Q: What surface of this Pseudomonas bacteriophage protein does the 66-residue minibinder cover?

Target sequence: MANPAPTLNVPTSGSPLLAEVNISALDGPLLLTIPDAARLPPEGRVYAILGDPEDPELTGDEIPVGRYVAPPPPAEPDEGDYQQDKNLKVEISRAQLQKFAGRTVELRYQGMGESGLSHDSDPILLKIE

Starting binder sequence: PAGLSPDEMMRYLRKLMAKYERLAREGVPGAWEKYLQARRAYEDYARERDREMRRESPNYQRREFQ

Here is the predicted structure of the unmutated complex.
Amino acid sequence: MANPAPTLNVPTSGSPLLAEVNISALDGPLLLTIPDAARLPPEGRVYAILGDPEDPELTGDEIPVGRYVAPPPPAEPDEGDYQQDKNLKVEISRAQLQKFAGRTVELRYQGMGESGLSHDSDPILLKIE
Amino acid sequence: PAGLSPDEMMRYLRKLMAKYERLAREGVPGAWEKYLQARRAYEDYARERDREMRRESPNYQRREFQ
Repeated sequence: MANPAPTLNVPTSGSPLLAEVNISALDGPLLLTIPDAARLPPEGRVYAILGDPEDPELTGDEIPVGRYVAPPPPAEPDEGDYQQDKNLKVEISRAQLQKFAGRTVELRYQGMGESGLSHDSDPILLKIE
Repeated sequence: PAGLSPDEMMRYLRKLMAKYERLAREGVPGAWEKYLQARRAYEDYARERDREMRRESPNYQRREFQ
């Protein structure tokens, strides 16, 4: 199942979605905001990827998808579960983008839980200058 | 737990392990055996998942970098 494409801190438009990044003009990292409608393993990690989701050329820094939420008493602490956080954001640094200068590559976020099954977003075609 | 995704199943089994570990600490008869059963179920499921990921992902070799 595919998750909706991220929103970016650079303009994105078109069908298919295209974003252009000029690395020298970028103020800080490329930032992906993960839509709250995304469904990722809440006990897992999420990160940005460039390239083929089954073998990414780049994997960004990981963040937790969610956190364990214990229930209120009288329930026992082991009766809680993980819940996905809202407004998740993942980054690709300018240094990481430099390795792709002059290329157009697919950009996604990818979640992964304990099962090893990837949960990929729809792509954005990222033209990196 | 019918219809659970692989991640949901692994979470469910870990919750079951945690529950029976607690009950065993509290001295509930049979709880330790149920904990071991849940742990074995989790380990068997994880092993099957690893085997399946190897079949479906030609580049699934990241565990070898540990």

A: Mostly loops, rich in acidic side chains. The binder's two helices meet the target loop from Gly113 to Leu117. Its first helix also reaches target Pro41 to Glu43 and the stretch from Glu76 to Tyr82. All structures and binding effects here are computed predictions, not laboratory measurements.

Q: With the start as incumbent, what does Arg22His + Tyr42Lys do to the binder?

A: It is predicted to impair binding severely. Binder Arg22, on the first helix, forms a salt bridge with target Asp78, while Tyr42, on the second, hydrogen-bonds to target Glu114. The variant has no reliable pose, so losing these links is only a plausible cause.

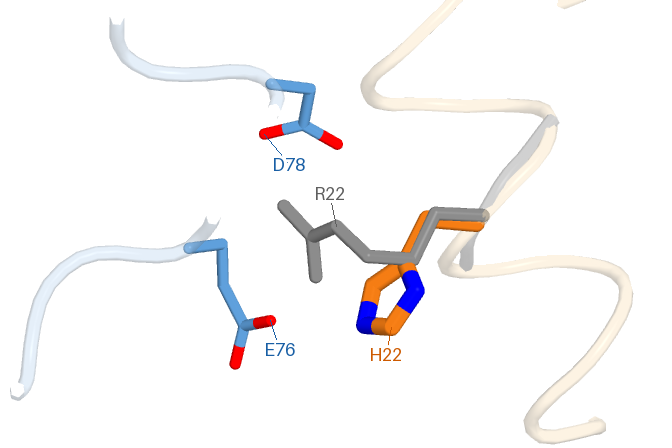
Arg22His overlaid on the incumbent's pose, with the old side chain gray, the new one orange, and target Glu76 and Asp78 blue. Throughout, dashed lines are the polar contacts of just the one model drawn; some don't hold up in repeat predictions, and the text doesn't count them.

Q: And Met10Asn + Ala18Lys, both on the first helix?

A: This pair is predicted to impair binding. Binder Met10 rests against target Glu114 and Ser115, whereas Ala18 only grazes target Asp78. A shorter, polar asparagine may cover the loop less well, though the new contacts are uncertain.

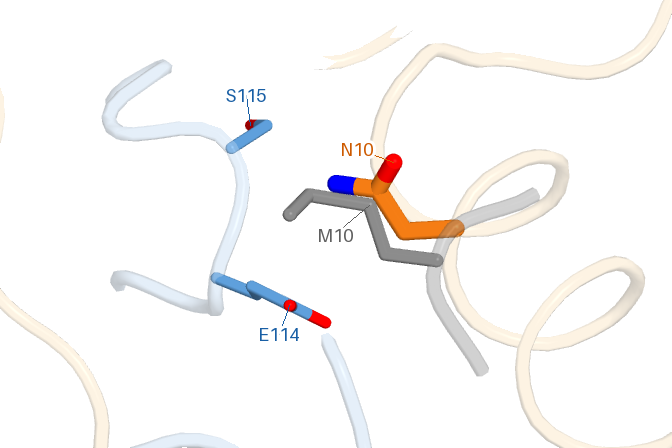
Met10Asn beside target Glu114 and Ser115.

Q: What about Arg11Ser + Lys19Tyr?

A: Impaired binding is predicted. Binder Arg11 pairs with target Glu43 and Asp81 and lies against Pro42 and Tyr82; binder Lys19 hardly reaches the target. No dependable pose emerges, but serine lacks both the charge and the reach to replace arginine.

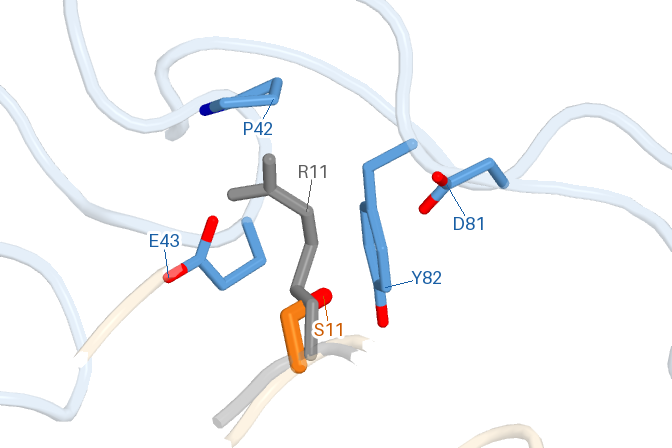
Arg11Ser overlaid on the incumbent's pose, near target Pro42, Glu43, Asp81 and Tyr82.

Q: On the second helix, how does Arg49His + Asp50Phe fare?

A: It is predicted to improve binding and becomes the incumbent. The old residues make little contact. Now His49 hydrogen-bonds to the backbone of target Ser115 and packs against Ser115 and Leu117, while binder Phe50 also meets Ser115. Rings seem to suit this uncharged patch, although neither mutation can take sole credit.

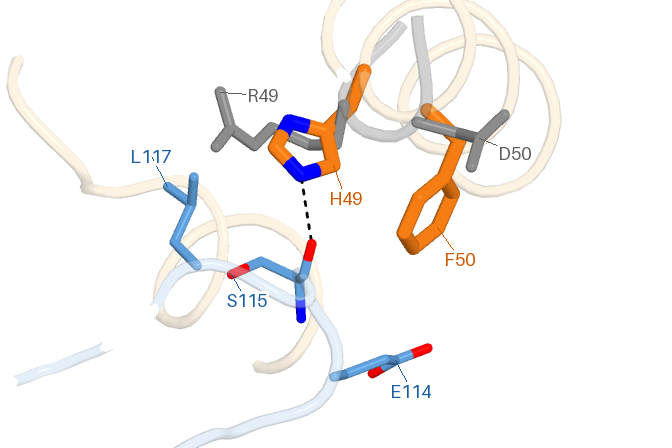
Arg49His + Asp50Phe with target Glu114, Ser115 and Leu117.

Q: What happens with Asp7Leu + Glu64His?

A: The design is predicted to impair binding greatly, and its placement is unresolved. Binder Asp7 hydrogen-bonds to the target backbone at Glu114 and Ser115 and to the Ser115 and His119 side chains. Leucine cannot do that, which probably matters more than changing Glu64, a residue in the binder's tail with no steady contact.

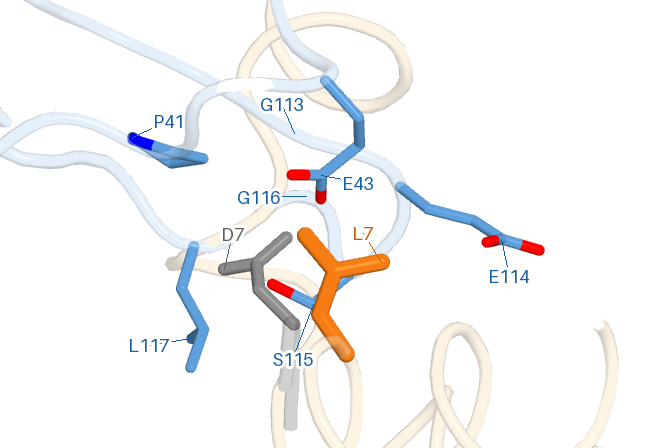
Asp7Leu overlaid on the incumbent's pose, among target Pro41, Glu43 and Gly113 to Leu117.

Q: And Arg14Lys + Met53Trp?

A: Predicted binding is badly impaired. Binder Arg14 forms a salt bridge with target Glu114, and Met53 lies on target Gly116 and Leu117. Lysine is shorter and tryptophan bulkier, but without a trustworthy pose neither can be singled out.

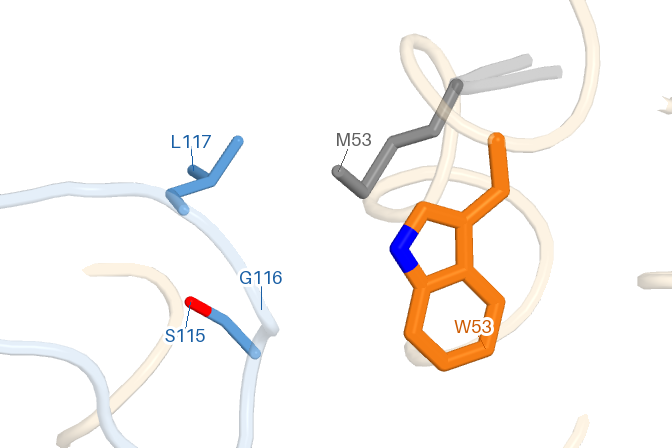
Met53Trp near target Ser115, Gly116 and Leu117.

Q: How about Met10Phe + Glu64Lys?

A: These mutations are predicted to improve binding, and both carry forward. Phe10 covers target Glu114 and Ser115 as methionine does, perhaps more snugly, while Lys64 has no stable partner. Elsewhere, binder Arg62 gains a salt bridge to target Glu114 and binder Lys15 settles against target Glu79, so the benefit may be partly indirect.

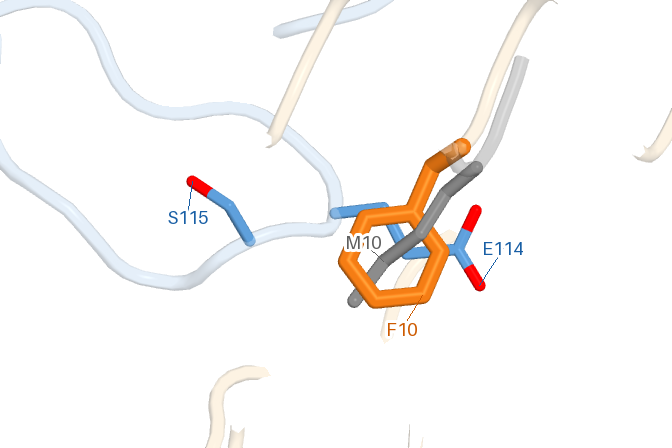
Met10Phe beside target Glu114 and Ser115.

Q: What does Met53Trp + Phe65His do?

A: It is predicted to impair binding. Trp53 keeps methionine's partners, but His65 gives up the hold that Phe65, in the incumbent's tail, has on target Glu43, Gly113 and Glu114. Binder Arg62 trades target Glu114 for Asp55, and binder Arg63 loses target Glu62, suggesting a displaced tail.

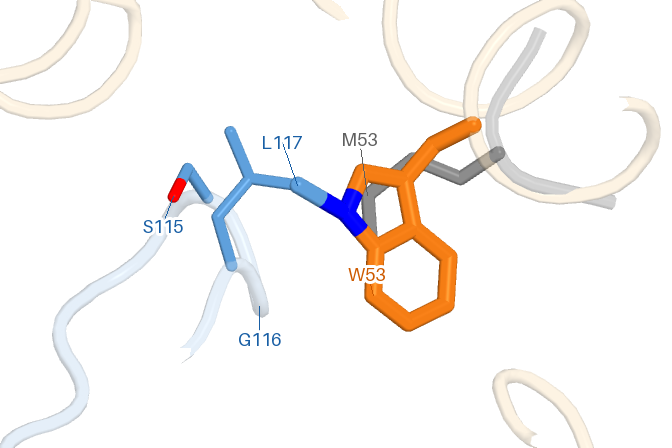
Met53Trp with target Ser115, Gly116 and Leu117.

Q: And Pro6Arg + Met53Phe?

A: A large impairment of binding is predicted, with no convincing pose. Binder Pro6 and Met53 both touch target Leu117, from different helices. That nonpolar spot may not tolerate a long charged side chain, a rigid ring, or the two together.

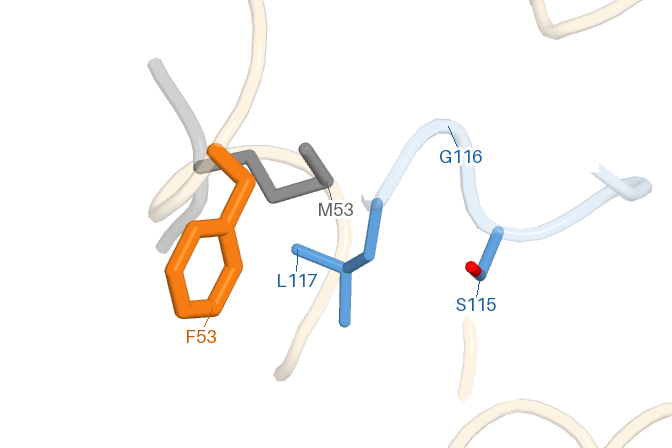
Met53Phe overlaid on the incumbent's pose, near target Ser115, Gly116 and Leu117.

Q: What about Pro6Asn + Phe65Asn?

A: This too is predicted to impair binding severely. Small polar amides replace the proline on target Leu117 and the ring on target Glu43, Gly113 and Glu114. Lost packing is a reasonable inference, though the variant cannot be placed reliably.

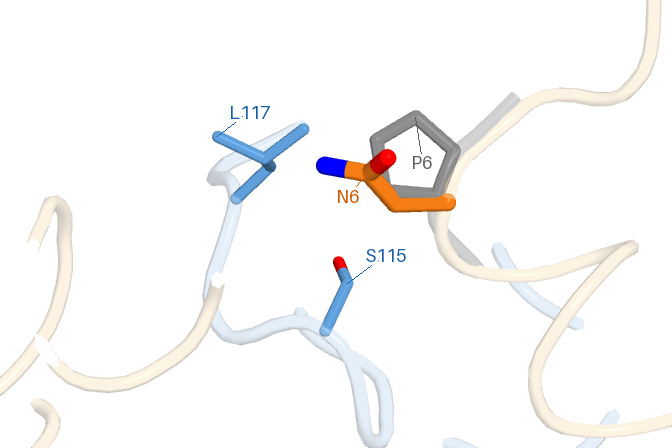
Pro6Asn beside target Ser115 and Leu117.

Q: How does Lys64Glu + Phe65Trp compare?

A: It is predicted to improve binding and takes over as incumbent. Binder position 64 returns to glutamate, still without steady contact. Trp65 keeps phenylalanine's packing and adds a hydrogen bond to target Glu114, against which binder Arg14 now also packs. Tryptophan's broad ring and NH donor offer the likelier explanation.

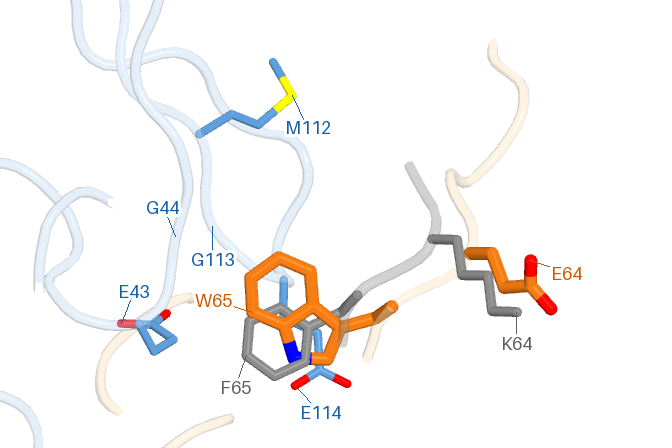
Lys64Glu + Phe65Trp with target Glu43, Gly44 and Met112 to Glu114.

Q: What follows from Arg14Lys + Arg63Phe?

A: The pair is predicted to impair binding. Lys14 keeps the salt bridge to target Glu114 but not the packing. Phe63 exchanges a salt bridge with target Glu62 for contact with Gly116. Binder Arg62 and Trp65 also lose their polar links to target Glu114, so the cluster around it appears to loosen.

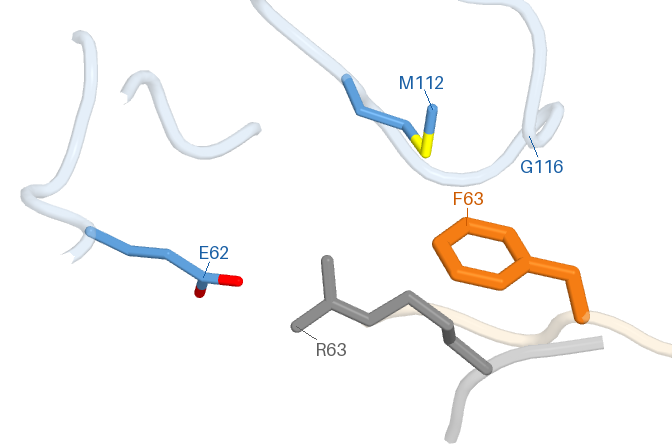
Arg63Phe with target Glu62, Met112 and Gly116.

Q: And Lys15Ser + Phe50Lys?

A: Binding is predicted to be sharply impaired. Ser15 loses lysine's hydrogen bonds to the target backbone at Glu79 and Gly80. Lys50 swaps packing on target Ser115 for a salt bridge to Glu114, while binder Trp65 loses its hydrogen bond there. The new charge pairing apparently fails to compensate.

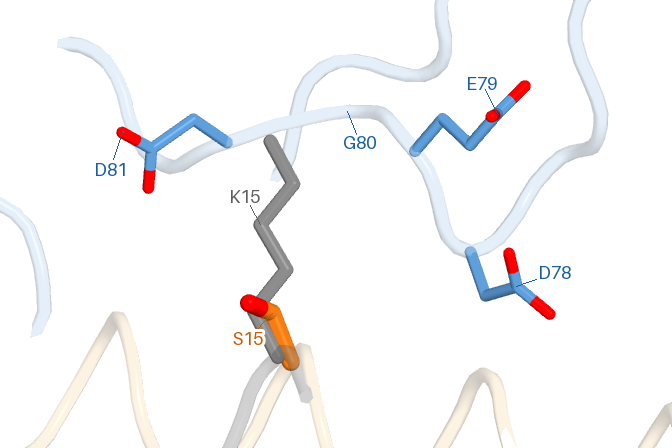
Lys15Ser near target Asp78, Glu79, Gly80 and Asp81.

Q: What about Arg14Asn + Ala18Tyr?

A: It is predicted to impair binding greatly. Asn14 offers target Glu114 a hydrogen bond in place of a salt bridge and packing, and Tyr18, despite its size, only brushes target Asp78. Binder Asp7 also loses its bonds to the loop's backbone, hinting that these neighboring contacts support one another.

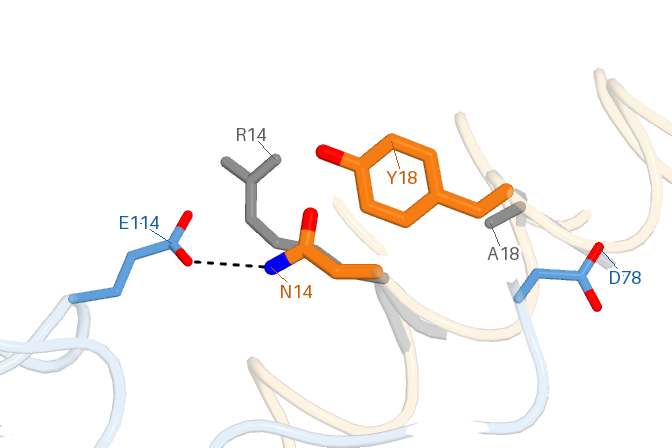
Arg14Asn + Ala18Tyr with target Asp78 and Glu114.

Q: How does Lys19Gly + Trp65Tyr fare?

A: The prediction is heavily impaired binding. The binder shifts, Tyr65 holds none of tryptophan's contacts, and binder Asp7 stops packing against target Pro41 and Gly113. Binder position 19 stays marginal to the interface, but glycine may destabilize its helix, so either mutation could contribute.

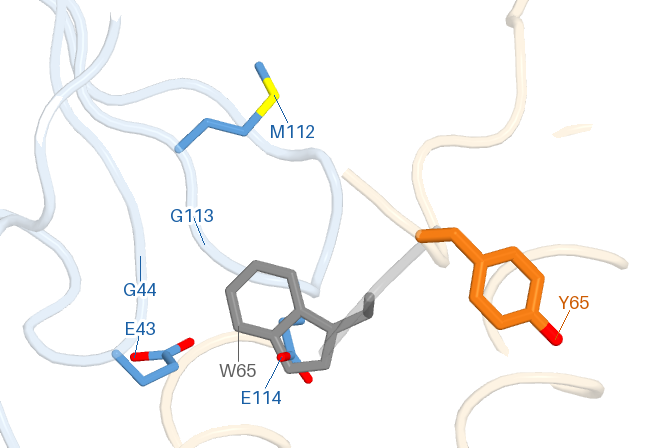
Trp65Tyr near target Glu43, Gly44 and Met112 to Glu114.

Q: And Lys15Arg + Ala18Pro?

A: Together they are predicted to impair binding. Arg15 leaves the backbone of target Glu79 and Gly80 for a salt bridge with Asp81. Pro18, like alanine, scarcely meets target Asp78, but a mid-helix proline may impose strain that the contacts do not reveal.

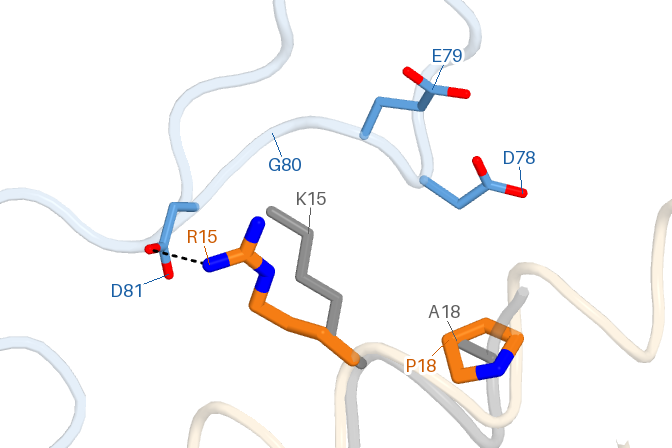
Lys15Arg + Ala18Pro beside target Asp78 to Asp81.

Q: What does His49Tyr + Trp65His do?

A: It is predicted to impair binding severely. Tyr49 keeps the backbone hydrogen bond to target Ser115 but loses Leu117, and His65 makes no lasting contact. Binder Arg11, Arg14 and Met53 each lose some packing too. Histidine again seems too small to hold the tail in place.

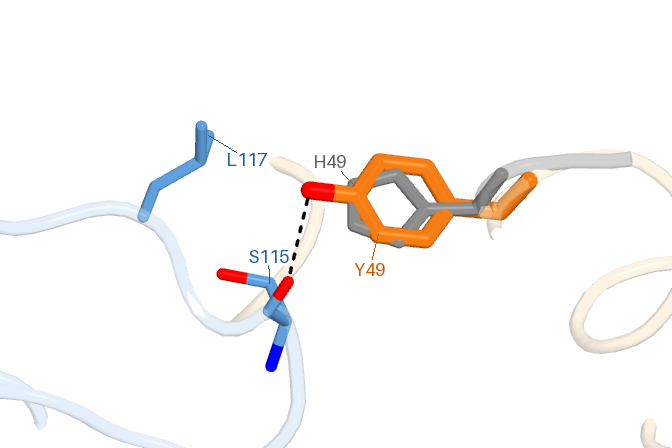
His49Tyr with target Ser115 and Leu117.

Q: And Arg14Lys + Arg22Phe?

A: Greatly impaired binding is predicted, and the pose is uncertain. Phenylalanine cannot reproduce binder Arg22's salt bridge with target Asp78, and lysine may cover target Glu114 less fully than arginine.

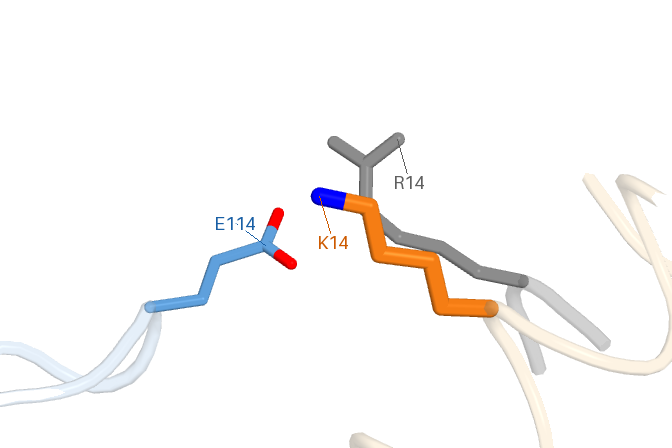
Arg14Lys overlaid on the incumbent's pose, beside target Glu114.

Q: Which design ranks highest overall?

A: The one carrying Met10Phe + Arg49His + Asp50Phe + Phe65Trp, a combination predicted to improve binding greatly over the start, with a confidently modelled interface.

Its sequence: PAGLSPDEMFRYLRKLMAKYERLAREGVPGAWEKYLQARRAYEDYAREHFREMRRESPNYQRREWQ

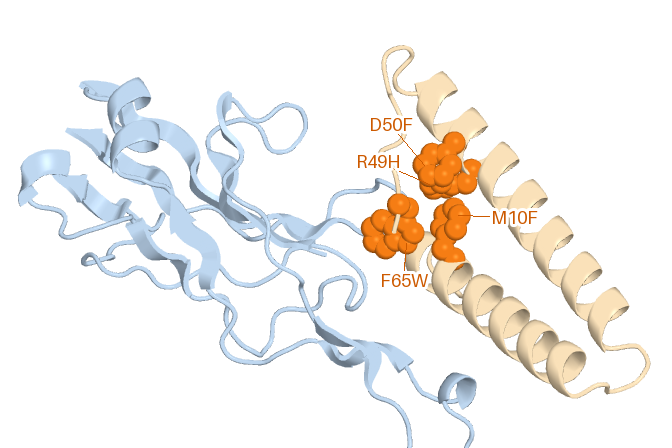
The whole final complex, with the target pale blue, the binder pale orange and side chains that differ from the start as orange spheres.

Q: What does this target want from a binder?

A: The predictions favor surrounding the target loop from Gly113 to Leu117. On the binder, that means aspartate at 7 to accept backbone hydrogen bonds, phenylalanines at 10 and 50 and histidine at 49 around target Ser115, and nonpolar Pro6 and Met53 against target Leu117. Target Glu114 is best served by binder Arg14, Tyr42, Arg62 and Trp65, which combine charge, packing and hydrogen bonds. Basic side chains at binder positions 11, 15, 22 and 63 suit the acidic surroundings.

The predictions disfavor removing those charges, shortening Arg14, or putting histidine, asparagine or tyrosine at 65. Rings at 53 and glycine or proline midway along the first helix also look unpromising. Because the mutations come in pairs, each single-position preference remains an inference.